# A minibinder against methylated-DNA--[protein]-cysteine S-methyltransferase

The target is a methylated-DNA--[protein]-cysteine S-methyltransferase from Eubacteriales.

Target sequence: METMIQELIKKNIPYTIDLTLPAAIELTQYFRGRRHNFTVPVDIQGTKFQLQVWNALRDIPYGQTASYKDIALRIGRPNSFRAVGQACGANPVPIIIPCHRVLTSDGRLGGFSSGIEKKIALLNLEGYLA

Starting binder: SFEEEEKKLREEFVKALKDVLKAFGALDENGKIVVKEELKEELKAKLFSKFIDFLWDLFEQHEKGKLSPKDYVKAQRVLEEAFEKFLSKI

The predicted pose of the binder on its target:
């Protein structure tokens, strides 16, 4: 199984996880249900639009969701929800940048770069689908 | 007992990390880790990718009821300890 990090390396998309061991520990705590927010710095590269979207994703609280339209509105581009979806799919650091928390306006899952089953599992972990 | 499953998990994860090192050309003929400074960040990213793969597998096993909460934590610590050891050598 190819991970999202391996996909980024293949696509030559630069990113940095300055504190790799702390990042691993924080992800472990997240999968245990004990961590709701990540503190490790992640320096990522992207277009201005992608960075706007990814920054807005970080504001979606654990266990909550936003729609693609909500994100488009928050970044000042209310007619760009389709492009927001594309930027979510290009997220270089899933989970830490919580693209799994974005749904369609009617509450459907939409897509997820690692597969819809993993999106469901993350939302269940966070208590959203309960 | 879960001790045998911990040993197997550690061996599989260590093997996966060593396979990444081999693909990078980061093991010398004596099995010592040797990596060029300019490649260290890419290597760490690939090693982190393997950590995530194993972490997902443990999470899936736990969600399916195949690991008790206690054994899930033990398995996660096996991954963290092995990962820390590998990172310290880079």
């Amino acid at each position: 199984m190819e991970t999202m990090i391996q996909e980024l390396i293949k696509k030559n998309i630069p990113y940095t996880i300055d504190l790799t061991l702390p990042a691993a520990i924080e992800l472990t705590q997240y999968f245990r249900g004990r961590r709701h927010n990540f503190t490790v710095p992640v320096d990522i590269q992207g277009t201005k639009f992608q960075l706007q979207v990814w920054n807005a994703l970080r504001d979606i609280p654990y266990g909550q969701t936003a729609s693609y339209k909500d994100i488009a509105l928050r970044i000042g581009r209310p007619n760009s929800f389709r492009a927001v979806g594309q930027a979510c799919g290009a997220n270089p650091v899933p989970i830490i940048i919580p693209c799994h928390r974005v749904l369609t306006s009617d509450g459907r899952l939409g897509g997820f770069s690692s597969g819809i089953e993993k999106k469901i599992a993350l939302l269940n972990l966070e208590g959203y689908l309960a | 007992s879960f001790e045998e499953e911990e040993k197997k998990l550690r061996e599989e994860f260590v093997k996966a990390l060593k396979d990444v090192l081999k693909a990078f050309g980061a093991l010398d003929e004596n099995g010592k880790i040797v990596v060029k400074e300019e490649l260290k960040e890419e290597l760490k990213a690939k090693l982190f990718s393997k950590f995530i793969d194993f972490l997902w597998d443990l999470f899936e096993q736990h969600e399916k009821g195949k690991l008790s909460p206690k054994d899930y934590v033990k398995a996660q610590r096996v991954l963290e300890e092995a990962f820390e050891k590998f990172l310290s050598k880079i």

All structures here are predicted, and the binding outcomes drawn from them are computed rather than measured.

## The contact faces of helices 2 and 3

The first mutant combines F51L, F59R and E84K. In the starting binder, Phe51 rests on the target's Ala24, Phe59 on its Phe31, Ala121 and Leu125, and Glu84 on its Leu21. Predicted affinity falls sharply. No reliable binding arrangement emerges, and one plausible reason is that Arg59 brings a charge to a nonpolar patch.

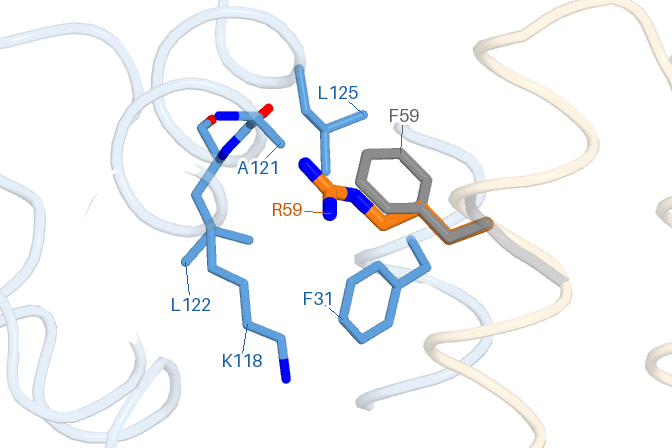
F59R laid onto the starting pose near target Phe31, Ala121 and Leu125, with the old side chain gray, the new one orange and target residues blue. Dashes in these pictures mark polar contacts in a single prediction; only those that persist from model to model count as bonds in the text.

F59W and E84R revisit two of those positions, joined by L87V at a leucine touching target Thr20 and Leu21. The modelled interaction gets much weaker. The binder shifts, with Trp59 and Arg84 keeping their predecessors' partners while Val87 loses Leu21. Staying in contact evidently does not guarantee a good fit.

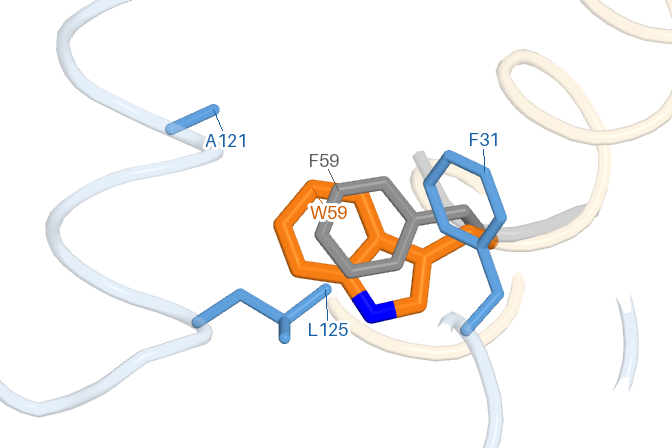
F59W beside target Phe31, Ala121 and Leu125.

F59L, Y72L and F83H replace three aromatic residues. Besides Phe59, these are Tyr72, which hydrogen-bonds to the backbone of target Phe31, and Phe83, which covers target Thr20 and Ala24. The calculation strongly disfavors this mutant and cannot place it with confidence. Leucine has no hydroxyl to make Tyr72's bond, which may be part of the cost.

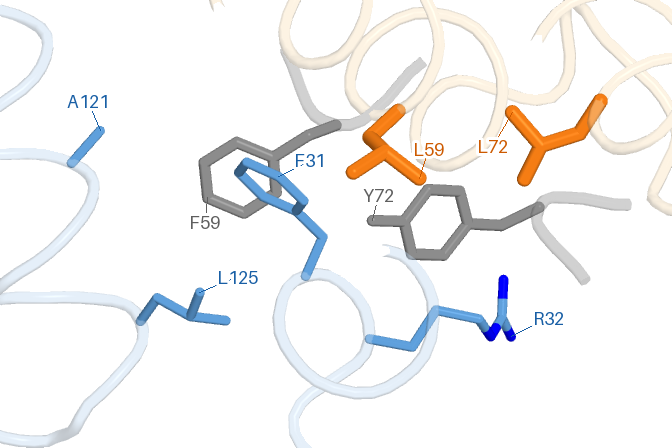
F59L and Y72L with target Phe31, Arg32, Ala121 and Leu125.

In D53G, L55S and L79Y, only Leu55 starts with steady contacts, lying against target Leu27, Thr28 and Phe31. Computed binding drops steeply. Ser55 retains only Phe31, Gly53 grazes target Gln6, and Tyr79 finds no lasting partner. The pose shifts, breaking the hydrogen bonds from binder Gln76 to target Arg32 and from binder Glu80 to Thr28. Those losses may matter, as may glycine's tendency to loosen a helix.

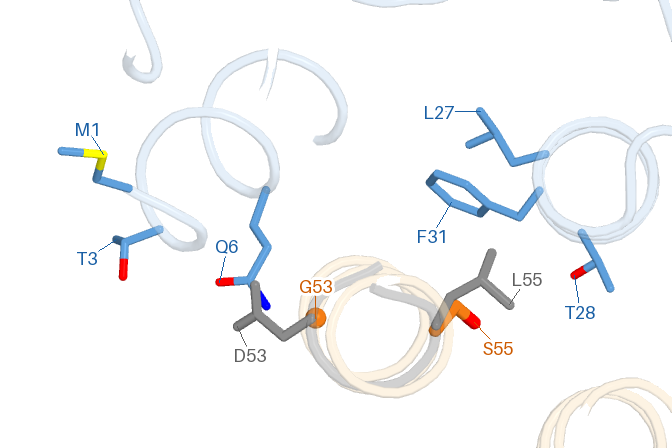
L55S and D53G with target Gln6, Leu27, Thr28 and Phe31.

L55F enlarges the same leucine, while E80G and F83G remove the side chains facing target Thr28 and the Thr20/Ala24 patch, respectively. This is expected to reduce affinity greatly. The binder adopts a different pose, in which Phe55 keeps the leucine's partners but the glycines offer almost no contact. Two nearby glycines probably also destabilize helix 3.

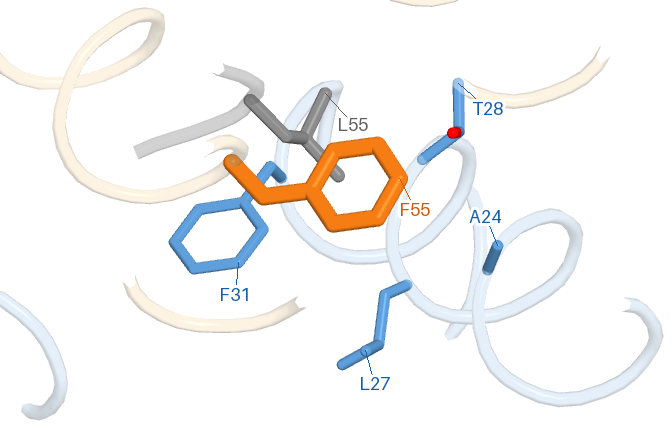
L55F against target Ala24, Leu27, Thr28 and Phe31.

The next mutant carries A45V, F51Y and L87V. Ala45 only brushes target Ile5, Phe51 lies on target Ala24, and Leu87 spans target Thr20 and Leu21. Predicted affinity falls. Tyr51 gains a hydrogen bond to target Thr28, but binder Glu80 loses its own, so one bond merely replaces another. Val45 has no steady partner, and Val87 seems too short to do more than skim Thr20.

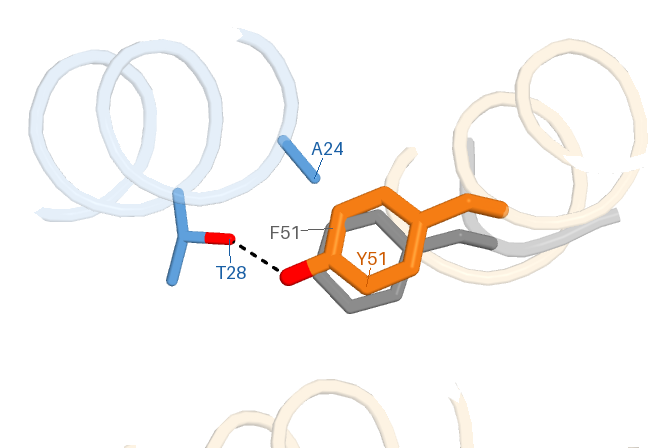
F51Y next to target Ala24 and Thr28.

## The beginning of helix 2 and the interface edges

E41K and A45F alter two residues with little or no target contact, while F83L shrinks the side chain over target Thr20 and Ala24. The modelled interaction gets stronger, and this mutant becomes the incumbent, the best design so far and the parent of the next mutant.

In a shifted pose, Phe45 reaches target Ile13, Pro14 and Ile17, Lys41 also meets Ile17, and binder Phe51 adds target Thr28. Leu83 holds its old patch only lightly. Burying additional nonpolar surface is a likely source of the gain, though no single mutation can be credited.

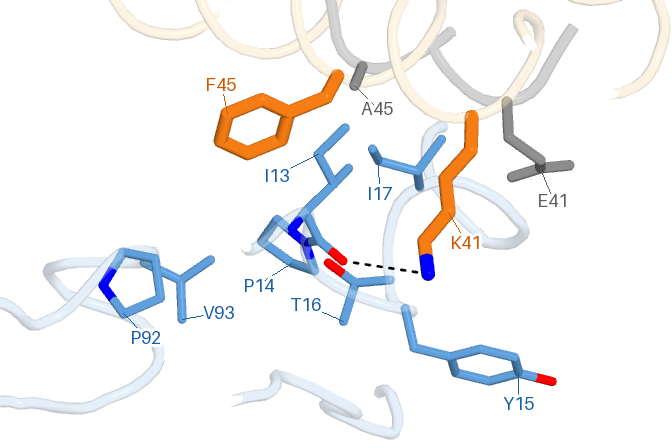
A45F and E41K near target Ile13, Pro14 and Ile17.

E38P, E42Q and Y72K are tested on this new background. Glu38 has no steady partner, Glu42 forms a salt bridge with target Lys11 and touches Ile13, and Tyr72 bonds to the target's Phe31 backbone while leaning on Arg32. Computed binding goes down sharply. Pro38 and Gln42 make no lasting contact, and Lys72 only grazes the tyrosine's partners. Trading a hydrogen bond for a positive charge beside Arg32 is probably costly, and proline may disturb the helix.

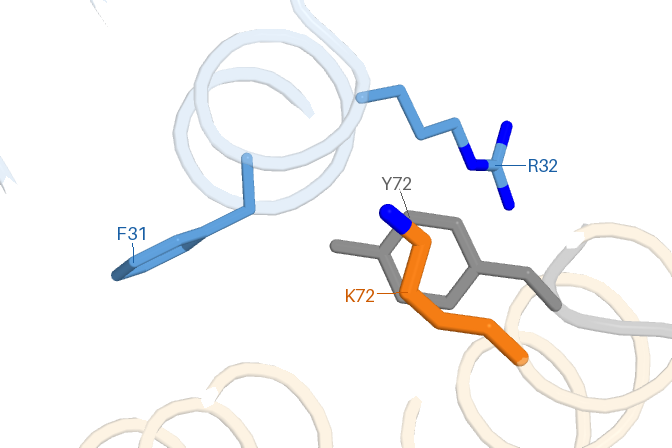
Y72K beside target Phe31 and Arg32.

E42Q appears again, now with K44V and S49Q. Lys44 touches target Ile17, whereas Ser49 has no steady contact. Predicted affinity rises, and all three mutations pass into the new incumbent.

Val44 meets both Ile17 and Thr20 of the target, while binder Lys40 gains Ile17 and binder Phe48 gains target Tyr15. Gln42 just brushes target Ile13, and Gln49 stays free. Closer nonpolar packing may explain the result. The salt bridge to target Lys11 is evidently dispensable here, so E42Q alone is unlikely to explain the previous mutant's decline.

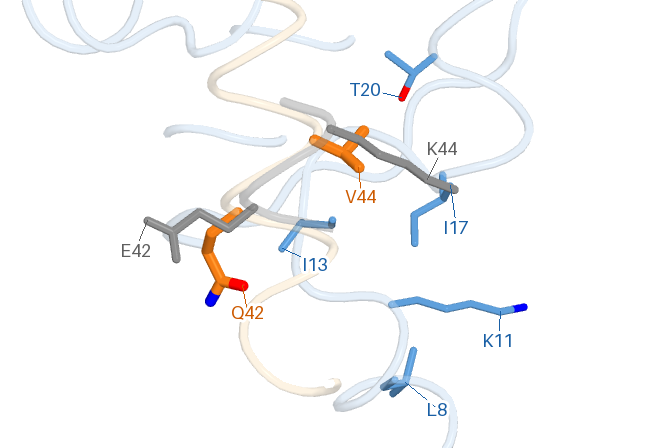
E42Q and K44V with target Lys11, Ile13, Ile17 and Thr20.

## Along helix 2 and across to helix 3

F45A, L55S and E80F change the incumbent's contact with target Pro14, its cover over target Leu27, Thr28 and Phe31, and a hydrogen bond to Thr28, respectively. The mutant is heavily disfavored by the calculation. Ala45 scarcely reaches target Ile13, and Ser55 keeps only Phe31. Phe80 finds target Leu21, Ala24 and Ile25, but this new packing apparently cannot repay the contacts lost around Thr28 and Leu27.

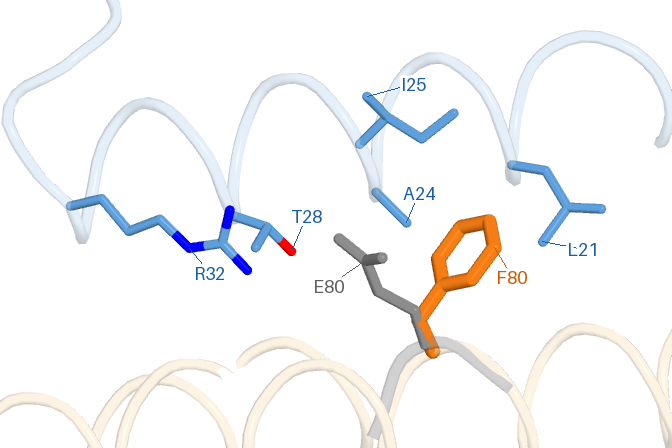
E80F among target Leu21, Ala24, Ile25 and Thr28.

F45A and L55S are next paired with I52F, at an isoleucine that touches target Leu27. Computed binding is about unchanged, and the incumbent stays. Phe52 extends from Leu27 to target Pro94 and Ile95, binder Phe51 gains Leu27, and binder Glu60 forms a salt bridge with target Lys118. Because both mutants share Ala45 and Ser55, the large gap between them comes from keeping Glu80, adding Phe52, or both.

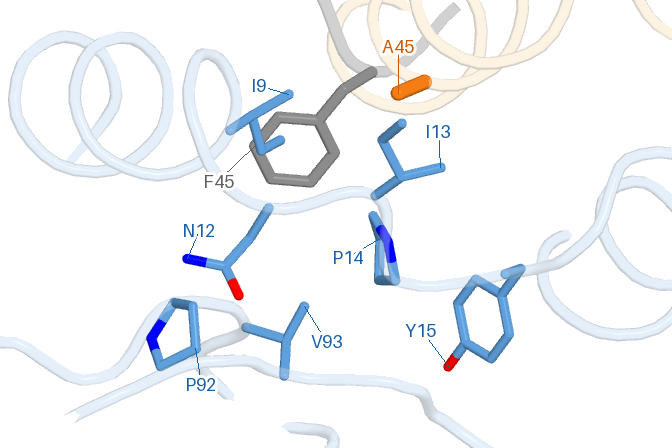
F45A near target Ile13, Pro14 and Val93.

F48M replaces a ring that spans target Tyr15, Thr20, Ala23, Ala24 and Leu27. With it come F59L, at the target's Phe31/Ala121/Leu125 patch, and L87I, over its Thr20 and Leu21. The modelled interaction gets weaker. Met48 loses Tyr15 and Leu27, Leu59 keeps only Phe31, and Ile87 loses Leu21. All remain hydrophobic, which suggests that reach and shape count too.

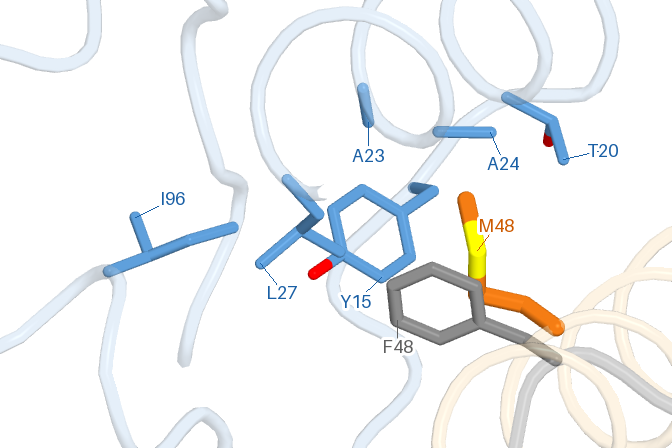
F48M with target Tyr15, Thr20, Ala23, Ala24 and Leu27.

The following mutant has L17F, V44K and F45W. The binder's Leu17, in helix 1, has no steady target contact, while Val44 touches target Ile17 and Thr20 and Phe45 touches target Pro14. Predicted affinity holds roughly level, so nothing is carried forward. Phe17 stays off the interface, Lys44 skims Thr20, and Trp45 settles on target Val93. This edge seems able to trade one nonpolar contact for another.

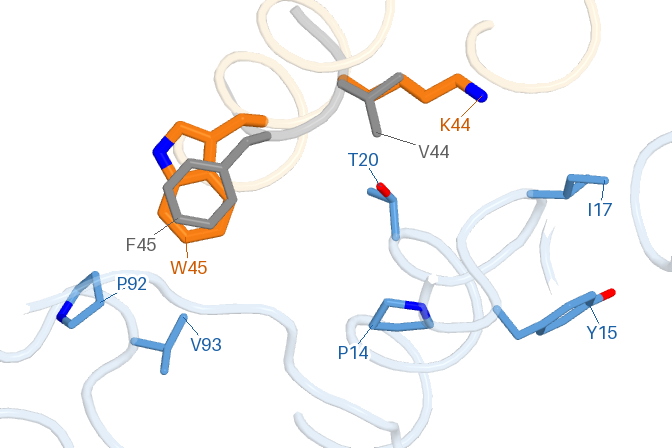
F45W and V44K near target Pro14, Ile17, Thr20 and Val93.

F48I, F51I and F59Y alter the broad contact from target Tyr15 to Leu27, the ring on target Ala24 and Thr28, and the ring at the Phe31 patch. The calculation shows no clear preference, leaving the incumbent in place. Ile48 touches target Ala23 and Val93, Ile51 keeps Ala24, and Tyr59 keeps Phe31 and Leu125. The shifted pose may compensate for lost packing: binder Lys41 forms a salt bridge with target Asp43, and binder Gln49 bonds to the backbone of target Pro92.

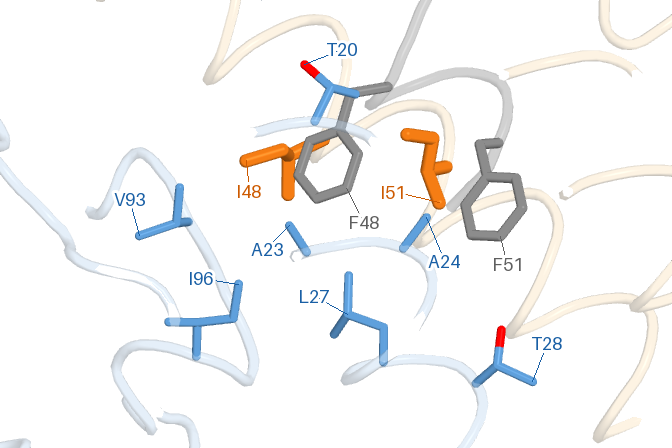
F48I and F51I with target Ala23, Ala24, Thr28 and Val93.

## Around the target's Thr28 and Phe31

F45R, Q76Y and E84W come next. Phe45 lies on target Pro14, Glu84 lies on target Leu21, and Gln76 hydrogen-bonds to both the target's Thr28 backbone and its Arg32. Computed binding falls a long way, and the complex can no longer be modelled reliably. A bulky tyrosine is unlikely to reproduce the bonds of glutamine's amide, although the other mutations may contribute.

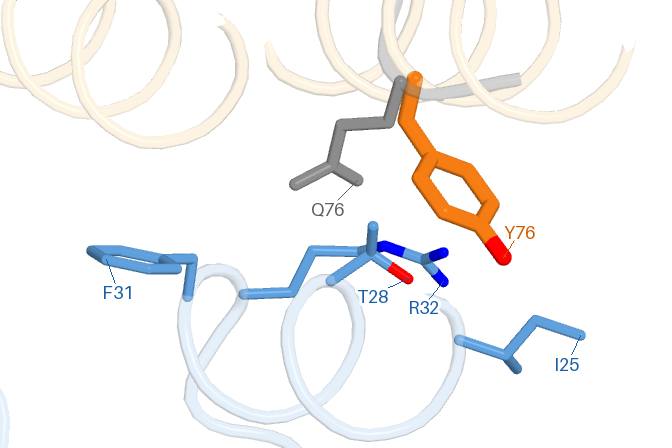
Q76Y laid onto the incumbent's pose near target Thr28, Phe31 and Arg32.

K41V changes a residue touching target Ile13, while W56I and F59T replace neighboring aromatics. Trp56 contacts target Phe31, Ile95, Lys118 and Leu122, and Phe59 shares Phe31 with it. These mutations are expected to reduce affinity substantially. The binder's placement becomes uncertain, perhaps because short, branched side chains cannot fill the space of the two rings.

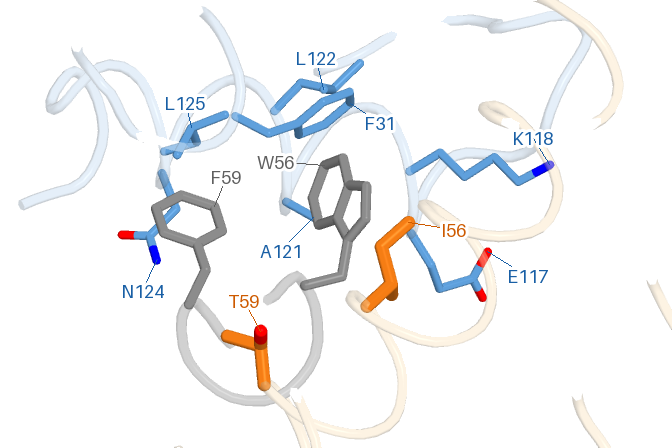
W56I and F59T near target Phe31, Lys118, Ala121, Leu122 and Leu125.

W56M and F59Y vary the same pair, alongside K40V at a lysine touching target Ile17. Predicted affinity goes down. Val40 and Tyr59 keep their predecessors' partners, while Met56 loses target Leu122 and picks up Phe112 and Ser114. The binder shifts, releasing target Ile13, Pro14 and Tyr15. Since Tyr59 has already appeared without a net penalty, flexible methionine standing in for rigid tryptophan is a reasonable suspect.

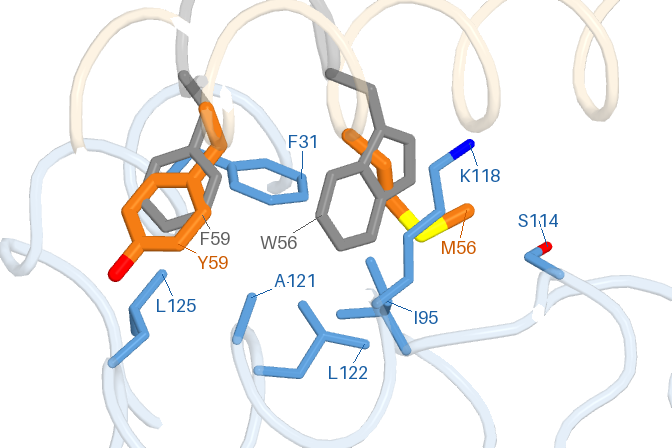
W56M and F59Y with target Phe31, Ile95, Ser114, Lys118 and Leu125.

L55V and F59A shorten two side chains that meet target Phe31, and E60S removes a glutamate that grazes target Lys118. The modelled interaction weakens severely. No trustworthy pose is found, probably because much of the nonpolar cover around Phe31 is gone.

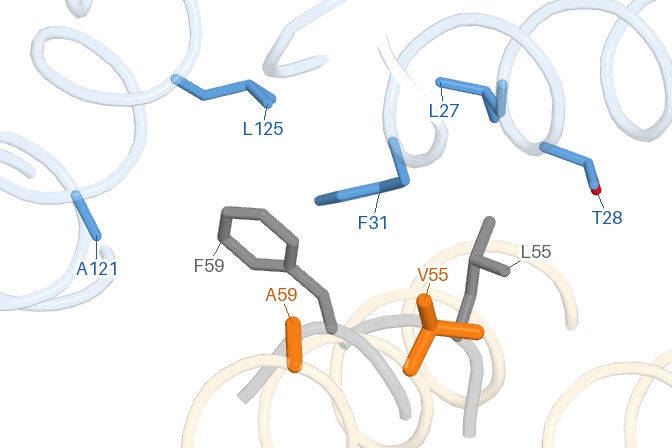
L55V and F59A with target Leu27, Thr28, Phe31, Ala121 and Leu125.

F51Y, L55F and F59W enlarge three side chains on successive helical turns, which together cover the target from Ala24 to Phe31 and across to Leu125. The calculation disfavors the mutant by a wide margin and gives no dependable complex. Crowding is a plausible cause, and each of these mutations has also appeared in an earlier disfavored mutant.

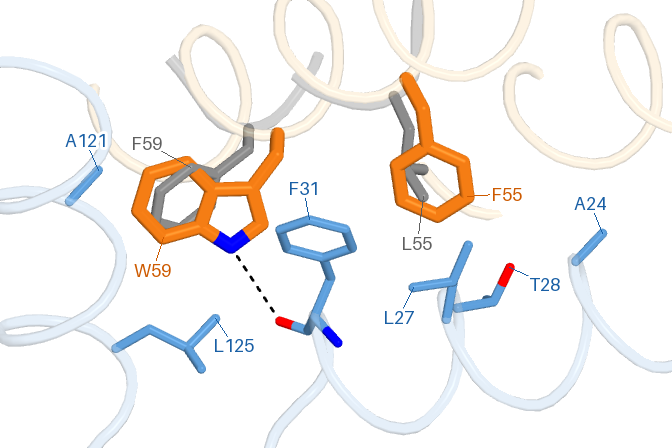
F59W and L55F with target Leu27, Thr28, Phe31, Ala121 and Leu125.

## The whole interface

The best design overall carries E41K, A45F and F83L together with E42Q, K44V and S49Q. Its interface is confidently modelled, and its predicted affinity exceeds that of the starting binder.

Final binder: SFEEEEKKLREEFVKALKDVLKAFGALDENGKIVVKEELKKQLVFKLFQKFIDFLWDLFEQHEKGKLSPKDYVKAQRVLEEALEKFLSKI

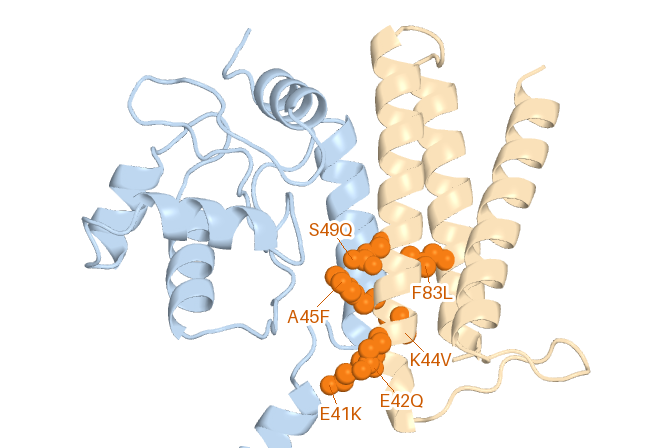
The final complex, with the target pale blue, the binder pale orange and side chains that differ from the start as orange spheres.

The predictions favor a fitted hydrophobic face on binder helix 2. Phe48, Phe51, Ile52 and Leu55 cover the target helix from Thr20 to Phe31, while Trp56 and Phe59 span Phe31 and the patch from Lys118 to Leu125. Position 56 does best with tryptophan and position 59 with phenylalanine, with tyrosine tolerated there in one combination. Smaller residues at 48, 51 or 55 hold level only when new contacts form elsewhere.

On binder helix 3, the predictions favor polar side chains suited to the target's hydrogen-bonding groups: Tyr72 for the Phe31 backbone, Gln76 for the Thr28 backbone and Arg32, and Glu80 for Thr28. Binder Glu84 and Leu87, over target Leu21, are also best kept, as every mutant replacing either is disfavored.

Both computed gains come with added packing between the beginning of helix 2 and the target's Ile13 to Ile17 stretch. Nonpolar Val44 and Phe45 suit this edge, though it accepts alternatives. The calculations argue against stripping or crowding the contacts around target Phe31, placing a positive charge at binder position 59 or 72, putting glycine into the contact helices, and giving up the hydrogen bonds of helix 3. Because the mutations come in groups, each preference for a single residue remains an inference.